# A nanobody against a Clostridiaceae DUF2922 protein

The target is a DUF2922 domain-containing protein from Clostridiaceae, or possibly one domain of it: MANRSLLMNFMNESGRKVSIRLDEIADTVTNQQVSLVMDAIIEKNIFDSTGGDLILKDSAQIISKDIEELQVK

The starting binder is a nanobody (VHH): QVQLVESGGGLVQAGGSLRLSCAASGFKGPPLIMAWYRQAPGKEREWVAAIFALGRTTKYADSVKGRFTISRDNAKNTVYLQMNSLKPEDTAVYYCYVLSGRQYWGQGTQVTVSA

In silico complex, binder last:
């Protein structure tokens, strides 16, 4: 079973990309929920950005990781 | 209908601890973000900590990392902020924030840290 992470990418006032990663995302997460969270992060300055406030939603991805245990004994 | 009620503020000496609570009621859907903000006299309101309820991730402002812990009790729909090793610069009104379809703010609770 893959552990799912959400990567949310923003642009800050300096024109640089800033990414925020959420771990252990439920399978039921929708695009609309992600968009609302990203909007709130921007509007409410939820994250410290060293290059200024986050101002634009750039993109978002779900990242899945599969682990295959090898027999080495 | 929707209510956010903060409690747990007060006066404490530097180095001490306080635990803030935010009881949330009246929401129609699950919260997406639960967070704490603070506003010191003469300063703008600033973000302190957040729980991103889409998963199990918490985030902290650099100024409080390692000293403050945000947590939640899903059964009571309550968010906590455990504040340890308090400093005078932590003096502020602390506000609860919830995103659940819409954005909601509490009325604030005063935390005062004396030297």
């Amino acid at each position: 079973m893959a552990n799912r992470s959400l990567l949310m990418n923003f642009m800050n006032e300096s024109g640089r990309k800033v990414s925020i990663r959420l771990d252990e995302i439920a399978d039921t997460v929708t695009n609309q929920q992600v968009s609302l969270v990203m909007d709130a992060i921007i509007e409410k300055n939820i994250f410290d950005s060293t290059g200024g406030d986050l101002i634009l939603k750039d993109s978002a991805q779900i990242i899945s990781k599969d682990i295959e245990e090898l027999q080495v004994k | 209908q929707v209510q956010l009620v903060e409690s747990g503020g007060g006066l404490v000496q530097a180095g001490g601890s306080l635990r803030l609570s935010c009881a949330a009621s009246g929401f129609k859907g699950p919260p997406l973000i639960m967070a704490w903000y603070r506003q010191a006299p003469g300063k703008e309101r600033e973000w302190v900590a957040a729980i991103f309820a889409l998963g199990r991730t918490t985030k902290y402002a650099d100024s409080v990392k390692g000293r403050f812990t945000i947590s939640r009790d899903n059964a009571k729909n309550t968010v906590y902020l455990q504040m340890n090793s308090l400093k005078p610069e932590d003096t502020a009104v602390y506000y609860c924030y919830v995103l659940s379809g819409r954005q909601y703010w509490g009325q604030g609770t005063q935390v005062t840290v004396s030297a």

Residues are numbered sequentially along each chain, not by an antibody scheme. The site includes a target helix that presents Leu36, Val37, Ala40 and Ile41 and ends in the charged Glu43 and Lys44. Ile46 and Phe47 follow in a loop, and a neighbouring strand supplies Leu22 and backbone groups available for hydrogen bonding.

The nanobody covers the hydrophobic surface with Leu32 and Ile33 of CDR1, Phe52 and Leu54 of CDR2, and framework Trp47. Its Tyr37, Tyr97, Gln103 and Trp105 gather around target Lys44. All structures and binding effects here are computed and would need experiments to confirm them.

## Arg56Thr, Arg102Thr and Gln103Asp

With Arg56Thr, Arg102Thr and Gln103Asp, predicted affinity increases over the starting design. In CDR3, Gln103 hydrogen-bonds to target Glu43 and Lys44, whereas Asp103 forms a salt bridge with the lysine. In CDR2, Thr56 trades the arginine's salt bridge with target Glu24 for a hydrogen bond and loses a backbone bond to Asp23. Neither residue at 102 makes steady contact.

The new charge pair may help, although its contribution is not isolated. This mutant becomes the running best.

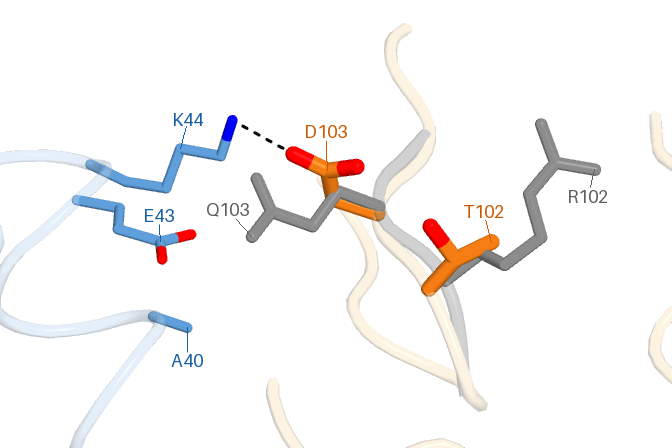
Gln103Asp and Arg102Thr near target Ala40, Glu43 and Lys44, with old side chains in gray, new ones in orange and target residues in blue. The close-ups each come from a single predicted structure, whose polar contacts are dashed; some don't hold up in repeat predictions, and the text doesn't count them.

## Leu32Phe

The CDR1 mutant Leu32Phe scores below the running best. Leucine lies against Gln33, Leu36 and Val37 of the target helix; phenylalanine loses Leu36, and binder Phe52 and Lys59 part from target Phe47. Although contacts form elsewhere, the flat ring seems to fit this surface less well than a branched chain. Leu32 stays.

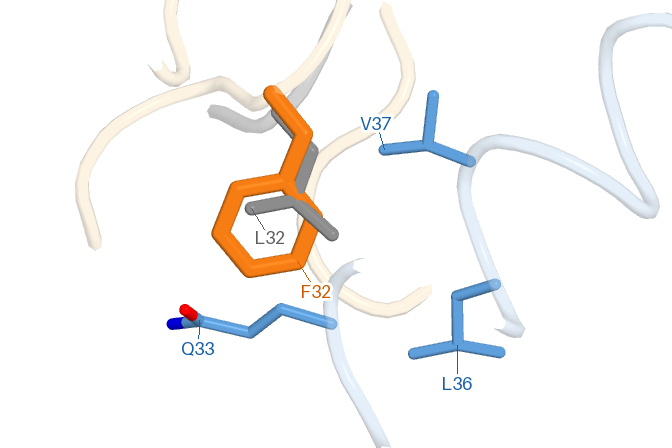
Leu32Phe beside target Gln33, Leu36 and Val37.

## Leu99Phe

Leu99Phe, in CDR3, is predicted to boost binding. The leucine only grazes the target helix, while phenylalanine rests on Leu36 and Ala40. Alanine's small side chain plausibly leaves room for the larger ring. Among other shifts, binder Leu32 gives up target Leu36, and Thr56 gains the backbone bond to target Asp23. Phe99 is carried forward.

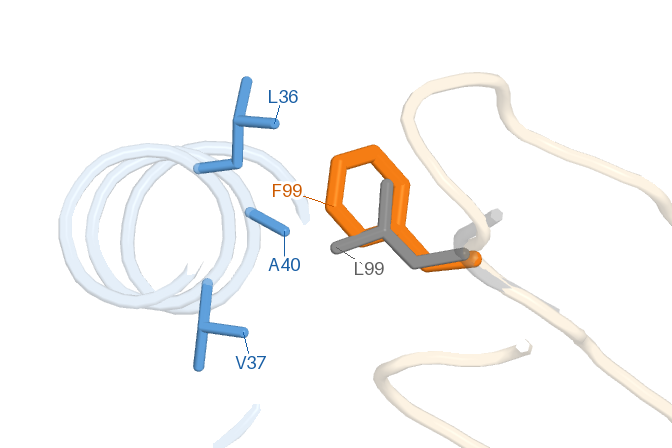
Leu99Phe with target Leu36, Val37 and Ala40.

## Ile33Phe, Phe52Trp and Lys59Tyr

Computed binding goes down sharply with Ile33Phe, Phe52Trp and Lys59Tyr. In the running best, Ile33 contacts target Val37 and Ile46, Phe52 meets Leu22, Val37 and Ile41, and Lys59 only skims the target. The mutant cannot be placed reliably, so its contacts are unknown. Enlarging these side chains together may overcrowd the interface, and none is kept.

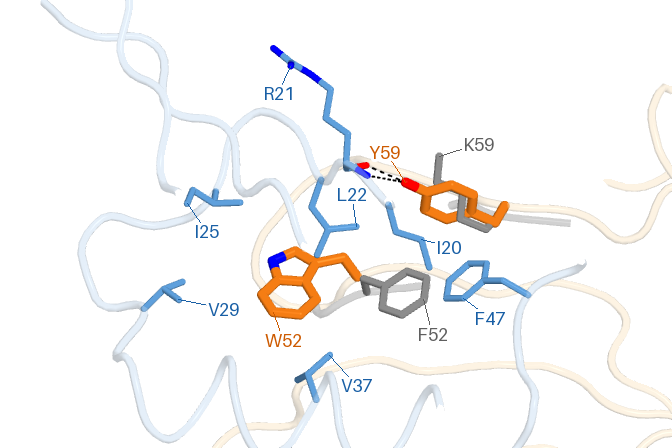
Phe52Trp and Lys59Tyr among target residues including Arg21, Leu22, Val37 and Phe47.

## Thr57Asp, Tyr97Trp and Phe99Trp

Predicted affinity is lower for the mutant combining Thr57Asp, Tyr97Trp and Phe99Trp. Asp57 preserves threonine's contact with target Leu22 and its hydrogen bond to the Asp23 backbone, but brings a negative charge close to that aspartate. Trp97 extends beyond target Lys44 to Ala40 and Ile46. Trp99 stays on Ala40 and exchanges packing against Leu36 for a hydrogen bond to its backbone.

Charge repulsion and losses elsewhere, including that of binder Ile33 against target Ile46, may outweigh the added contacts. The running best stands.

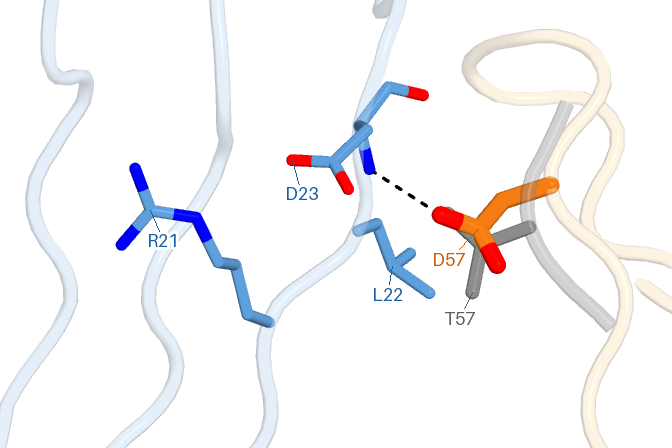
Thr57Asp alongside target Arg21, Leu22 and Asp23.

## Phe52Val

Predicted affinity decreases with Phe52Val in CDR2. Phenylalanine spans the target from Leu22 on the strand to Val37 and Ile41 on the helix, but valine reaches only Leu22. Since both side chains are hydrophobic, the difference probably lies in size and reach. Phe52 is retained.

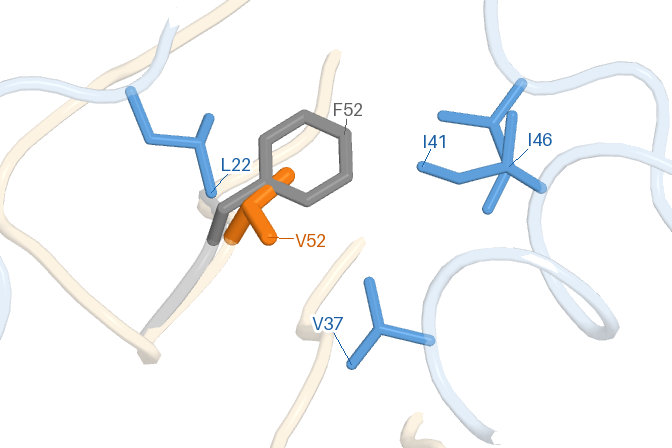
Phe52Val with target Leu22, Val37, Ile41 and Ile46.

## Thr57Lys

The Thr57Lys mutant scores far below the running best and is set aside. Lysine still touches target Leu22 but loses the hydrogen bond to the Asp23 backbone. Nearby, binder Thr56 loses its bond to target Glu24, and Leu54 leaves Leu22. A positive charge might seem suited to these acidic neighbours, yet threonine's short reach to the backbone appears to matter more.

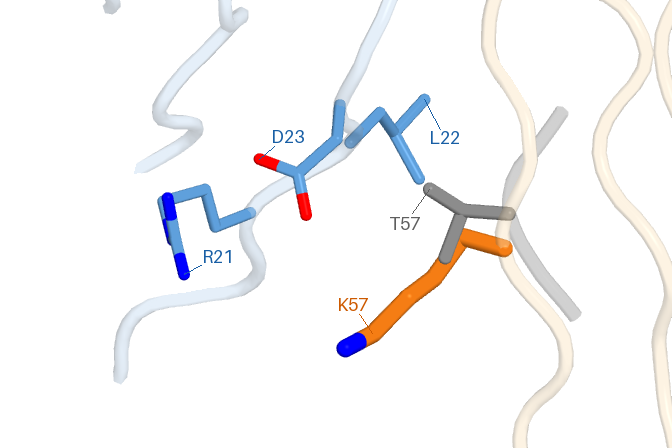
Thr57Lys next to target Arg21, Leu22 and Asp23.

## Phe52Arg

Phe52Arg is predicted to diminish binding greatly. No dependable model of the complex emerges, but in the existing arrangement arginine would put a charge among target Leu22, Val37 and Ile41. Stripping water from that charge without providing a partner is probably costlier than shortening the side chain to valine. Phenylalanine remains.

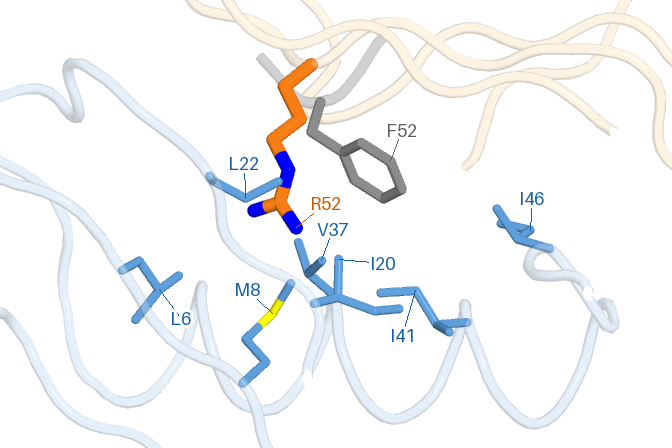
Phe52Arg laid onto the earlier design's pose, with target residues including Leu22, Val37, Ile41 and Ile46.

## Phe99Pro

With Phe99Pro, computed binding goes down steeply. Proline keeps the contact with target Ala40 but not with Leu36, and binder Leu32 loses target Gln33. Proline also restricts the backbone and removes its amide hydrogen, so the penalty may reflect a disturbed CDR3 more than the missing aromatic ring. The mutation is dropped.

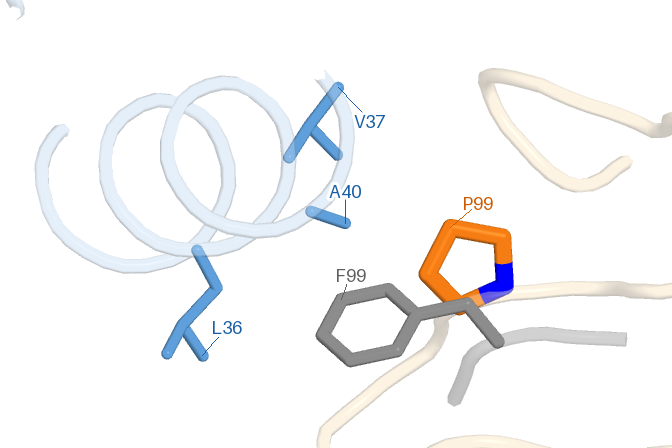
Phe99Pro facing target Leu36, Val37 and Ala40.

## Ala50Lys, Leu54Asn and Thr56Met

Predicted affinity is much lower when CDR2 carries Ala50Lys, Leu54Asn and Thr56Met. Before mutation, Ala50 lightly touches target Ile46, Leu54 nestles against Leu22, Val29, Gln33 and Val37, and Thr56 hydrogen-bonds to Asp23 and Glu24. The mutant's position on the target is uncertain. Charged and polar groups facing a largely hydrophobic surface could be responsible, as could the loss of the threonine hydroxyl. The running best is unchanged.

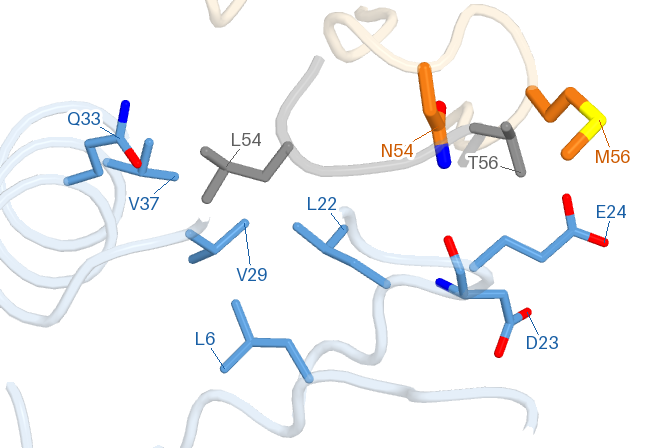
Leu54Asn and Thr56Met superimposed on the earlier design's pose, near target Leu22, Asp23, Glu24, Val29 and Val37.

## Pro30Glu

Pro30Glu leaves predicted affinity about the same. Neither side chain at this CDR1 position engages the target steadily, which may be why so different a residue is tolerated. The running best keeps Pro30.

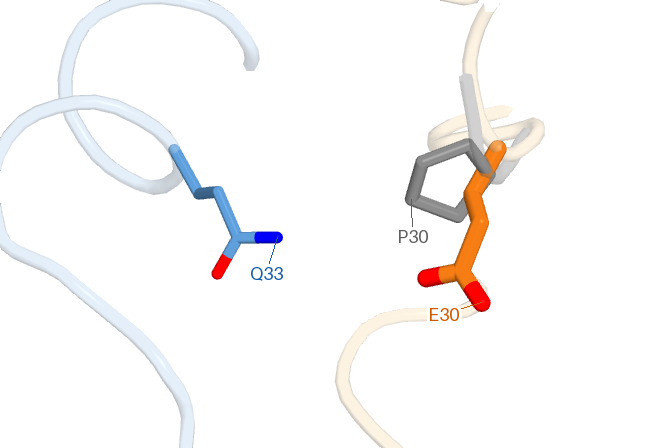
Pro30Glu with target Gln33.

## Leu32Phe, Gly55Leu and Phe99Gln

Together, Leu32Phe, Gly55Leu and Phe99Gln score far below the running best and are not adopted. The original Leu32 and Phe99 lie on the target helix, while Gly55 brushes target Asp23, Glu24 and Ile25. The new contacts cannot be modelled with confidence. Leu32Phe is already unfavourable alone, and replacing glycine may also strain CDR2, but the effects cannot be separated.

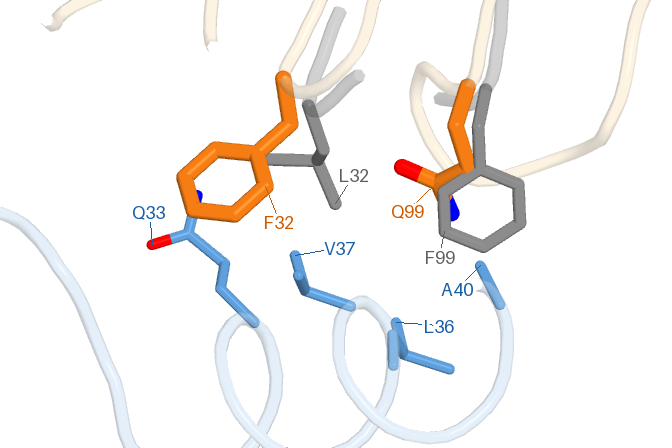
Leu32Phe and Phe99Gln with target Gln33, Leu36, Val37 and Ala40.

## Leu54Ile, Thr56Asn and Phe99Asn

Computed binding is essentially unchanged by Leu54Ile, Thr56Asn and Phe99Asn. Ile54 keeps target Leu22 and Val37 but loses Val29, Gln33 and a backbone bond to Ala26. Asn56 preserves the hydrogen bonds to target Asp23 and Glu24 and adds packing against Glu24. Asn99 scarcely reaches target Ala40, while binder Leu32 regains Leu36.

Gains may offset losses, and a ring at 99 is apparently dispensable in this setting. The mutations are not carried forward.

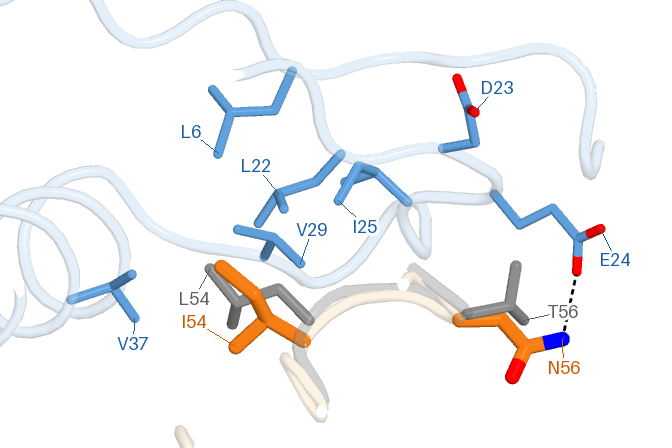
Leu54Ile and Thr56Asn amid target residues including Leu22, Asp23, Glu24 and Val37.

## Ala50Phe, Gly55His and Thr57Tyr

For Ala50Phe, Gly55His and Thr57Tyr, predicted affinity decreases greatly. The original small residues sit close to the target, Ala50 by Ile46 and both Gly55 and Thr57 by Asp23. The mutant yields no trustworthy bound structure. Its rings may lack room and prevent CDR2 from approaching the target strand, and the small residues stay.

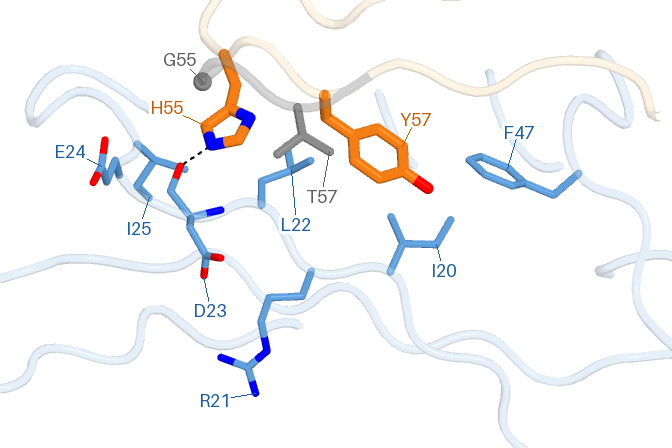
Thr57Tyr and Gly55His with the target segment from Ile20 to Ile25 and Phe47.

## Pro30Ile, Phe52Pro and Asp103Ser

The combination of Pro30Ile, Phe52Pro and Asp103Ser is predicted to diminish binding severely. Pro30 has no lasting target contact, but the other mutations remove the ring that meets target Leu22, Val37 and Ile41 and the charge that pairs with Lys44. No reliable complex is available to inspect. Given the other results at 52, proline there is a likely contributor. The running best holds.

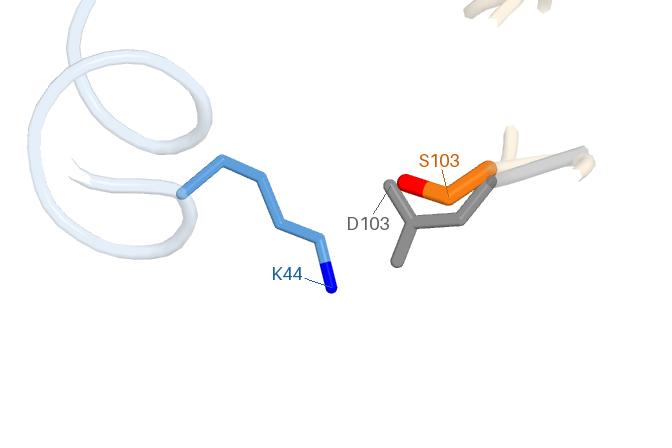
Asp103Ser laid onto the earlier design's pose, beside target Lys44.

## Gly29Ser, Met34Glu and Ala53Leu

Predicted affinity is higher with Gly29Ser and Met34Glu in CDR1 and Ala53Leu in CDR2. None of these positions contacts the target consistently, before or after mutation. Elsewhere, binder Tyr37 gains packing against target Lys44, Phe52 and Lys59 reach Phe47, and Leu54 loses Leu22. An indirect adjustment of the loops is possible, but the contacts do not establish the cause. This mutant becomes the running best.

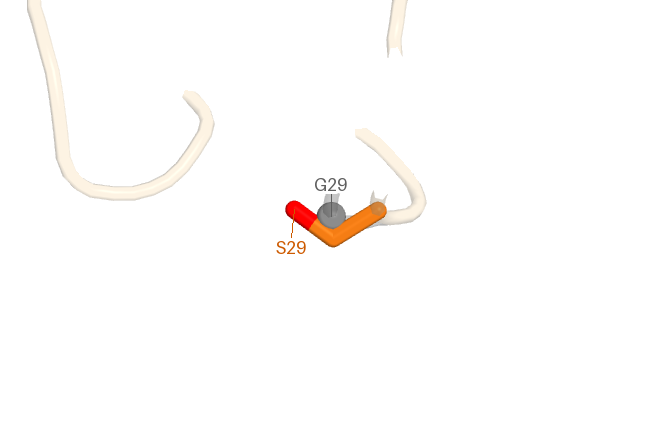
Gly29Ser, with no target residue close enough to be drawn.

## The final design

The best design overall carries Gly29Ser, Met34Glu, Ala53Leu, Arg56Thr, Leu99Phe, Arg102Thr and Gln103Asp. Its predicted affinity is far higher than that of the starting nanobody, and its interface is modelled with confidence.

Its sequence is: QVQLVESGGGLVQAGGSLRLSCAASGFKSPPLIEAWYRQAPGKEREWVAAIFLLGTTTKYADSVKGRFTISRDNAKNTVYLQMNSLKPEDTAVYYCYVFSGTDYWGQGTQVTVSA

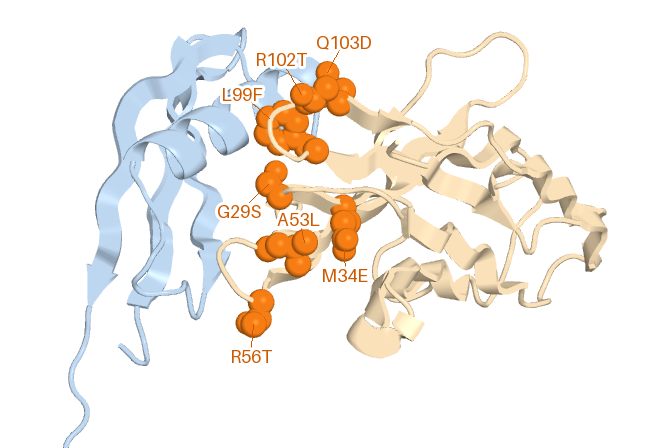
The final complex, with the target in pale blue, the binder in pale orange and side chains that differ from the start as orange spheres.

## What this target wants from a binder

The predictions favour a closely fitted hydrophobic centre. Binder Phe52 covers target Leu22, Val37, Ile41 and Phe47, flanked by aliphatic residues at 32, 33 and 54 and by Trp47. At 99, phenylalanine is preferred to leucine against target Leu36 and Ala40, although asparagine is tolerated in one combination.

At the edges, they favour short polar side chains: Thr57 bonding to the backbone of target Asp23, and threonine or perhaps asparagine at 56 bonding to Glu24. Target Lys44 is met by binder Tyr37, Tyr97 and Trp105 and by an acidic residue at 103. Support for Asp103 comes only from combined mutations, as it does for Ser29, Glu34 and Leu53 outside the contact surface.

The predictions disfavour a small or charged residue at 52, lysine at 57, phenylalanine at 32 and proline at 99. Combinations that add bulk at 33, 50 or 55, or put an aspartate beside target Asp23, also fare poorly, though the individual causes are less certain.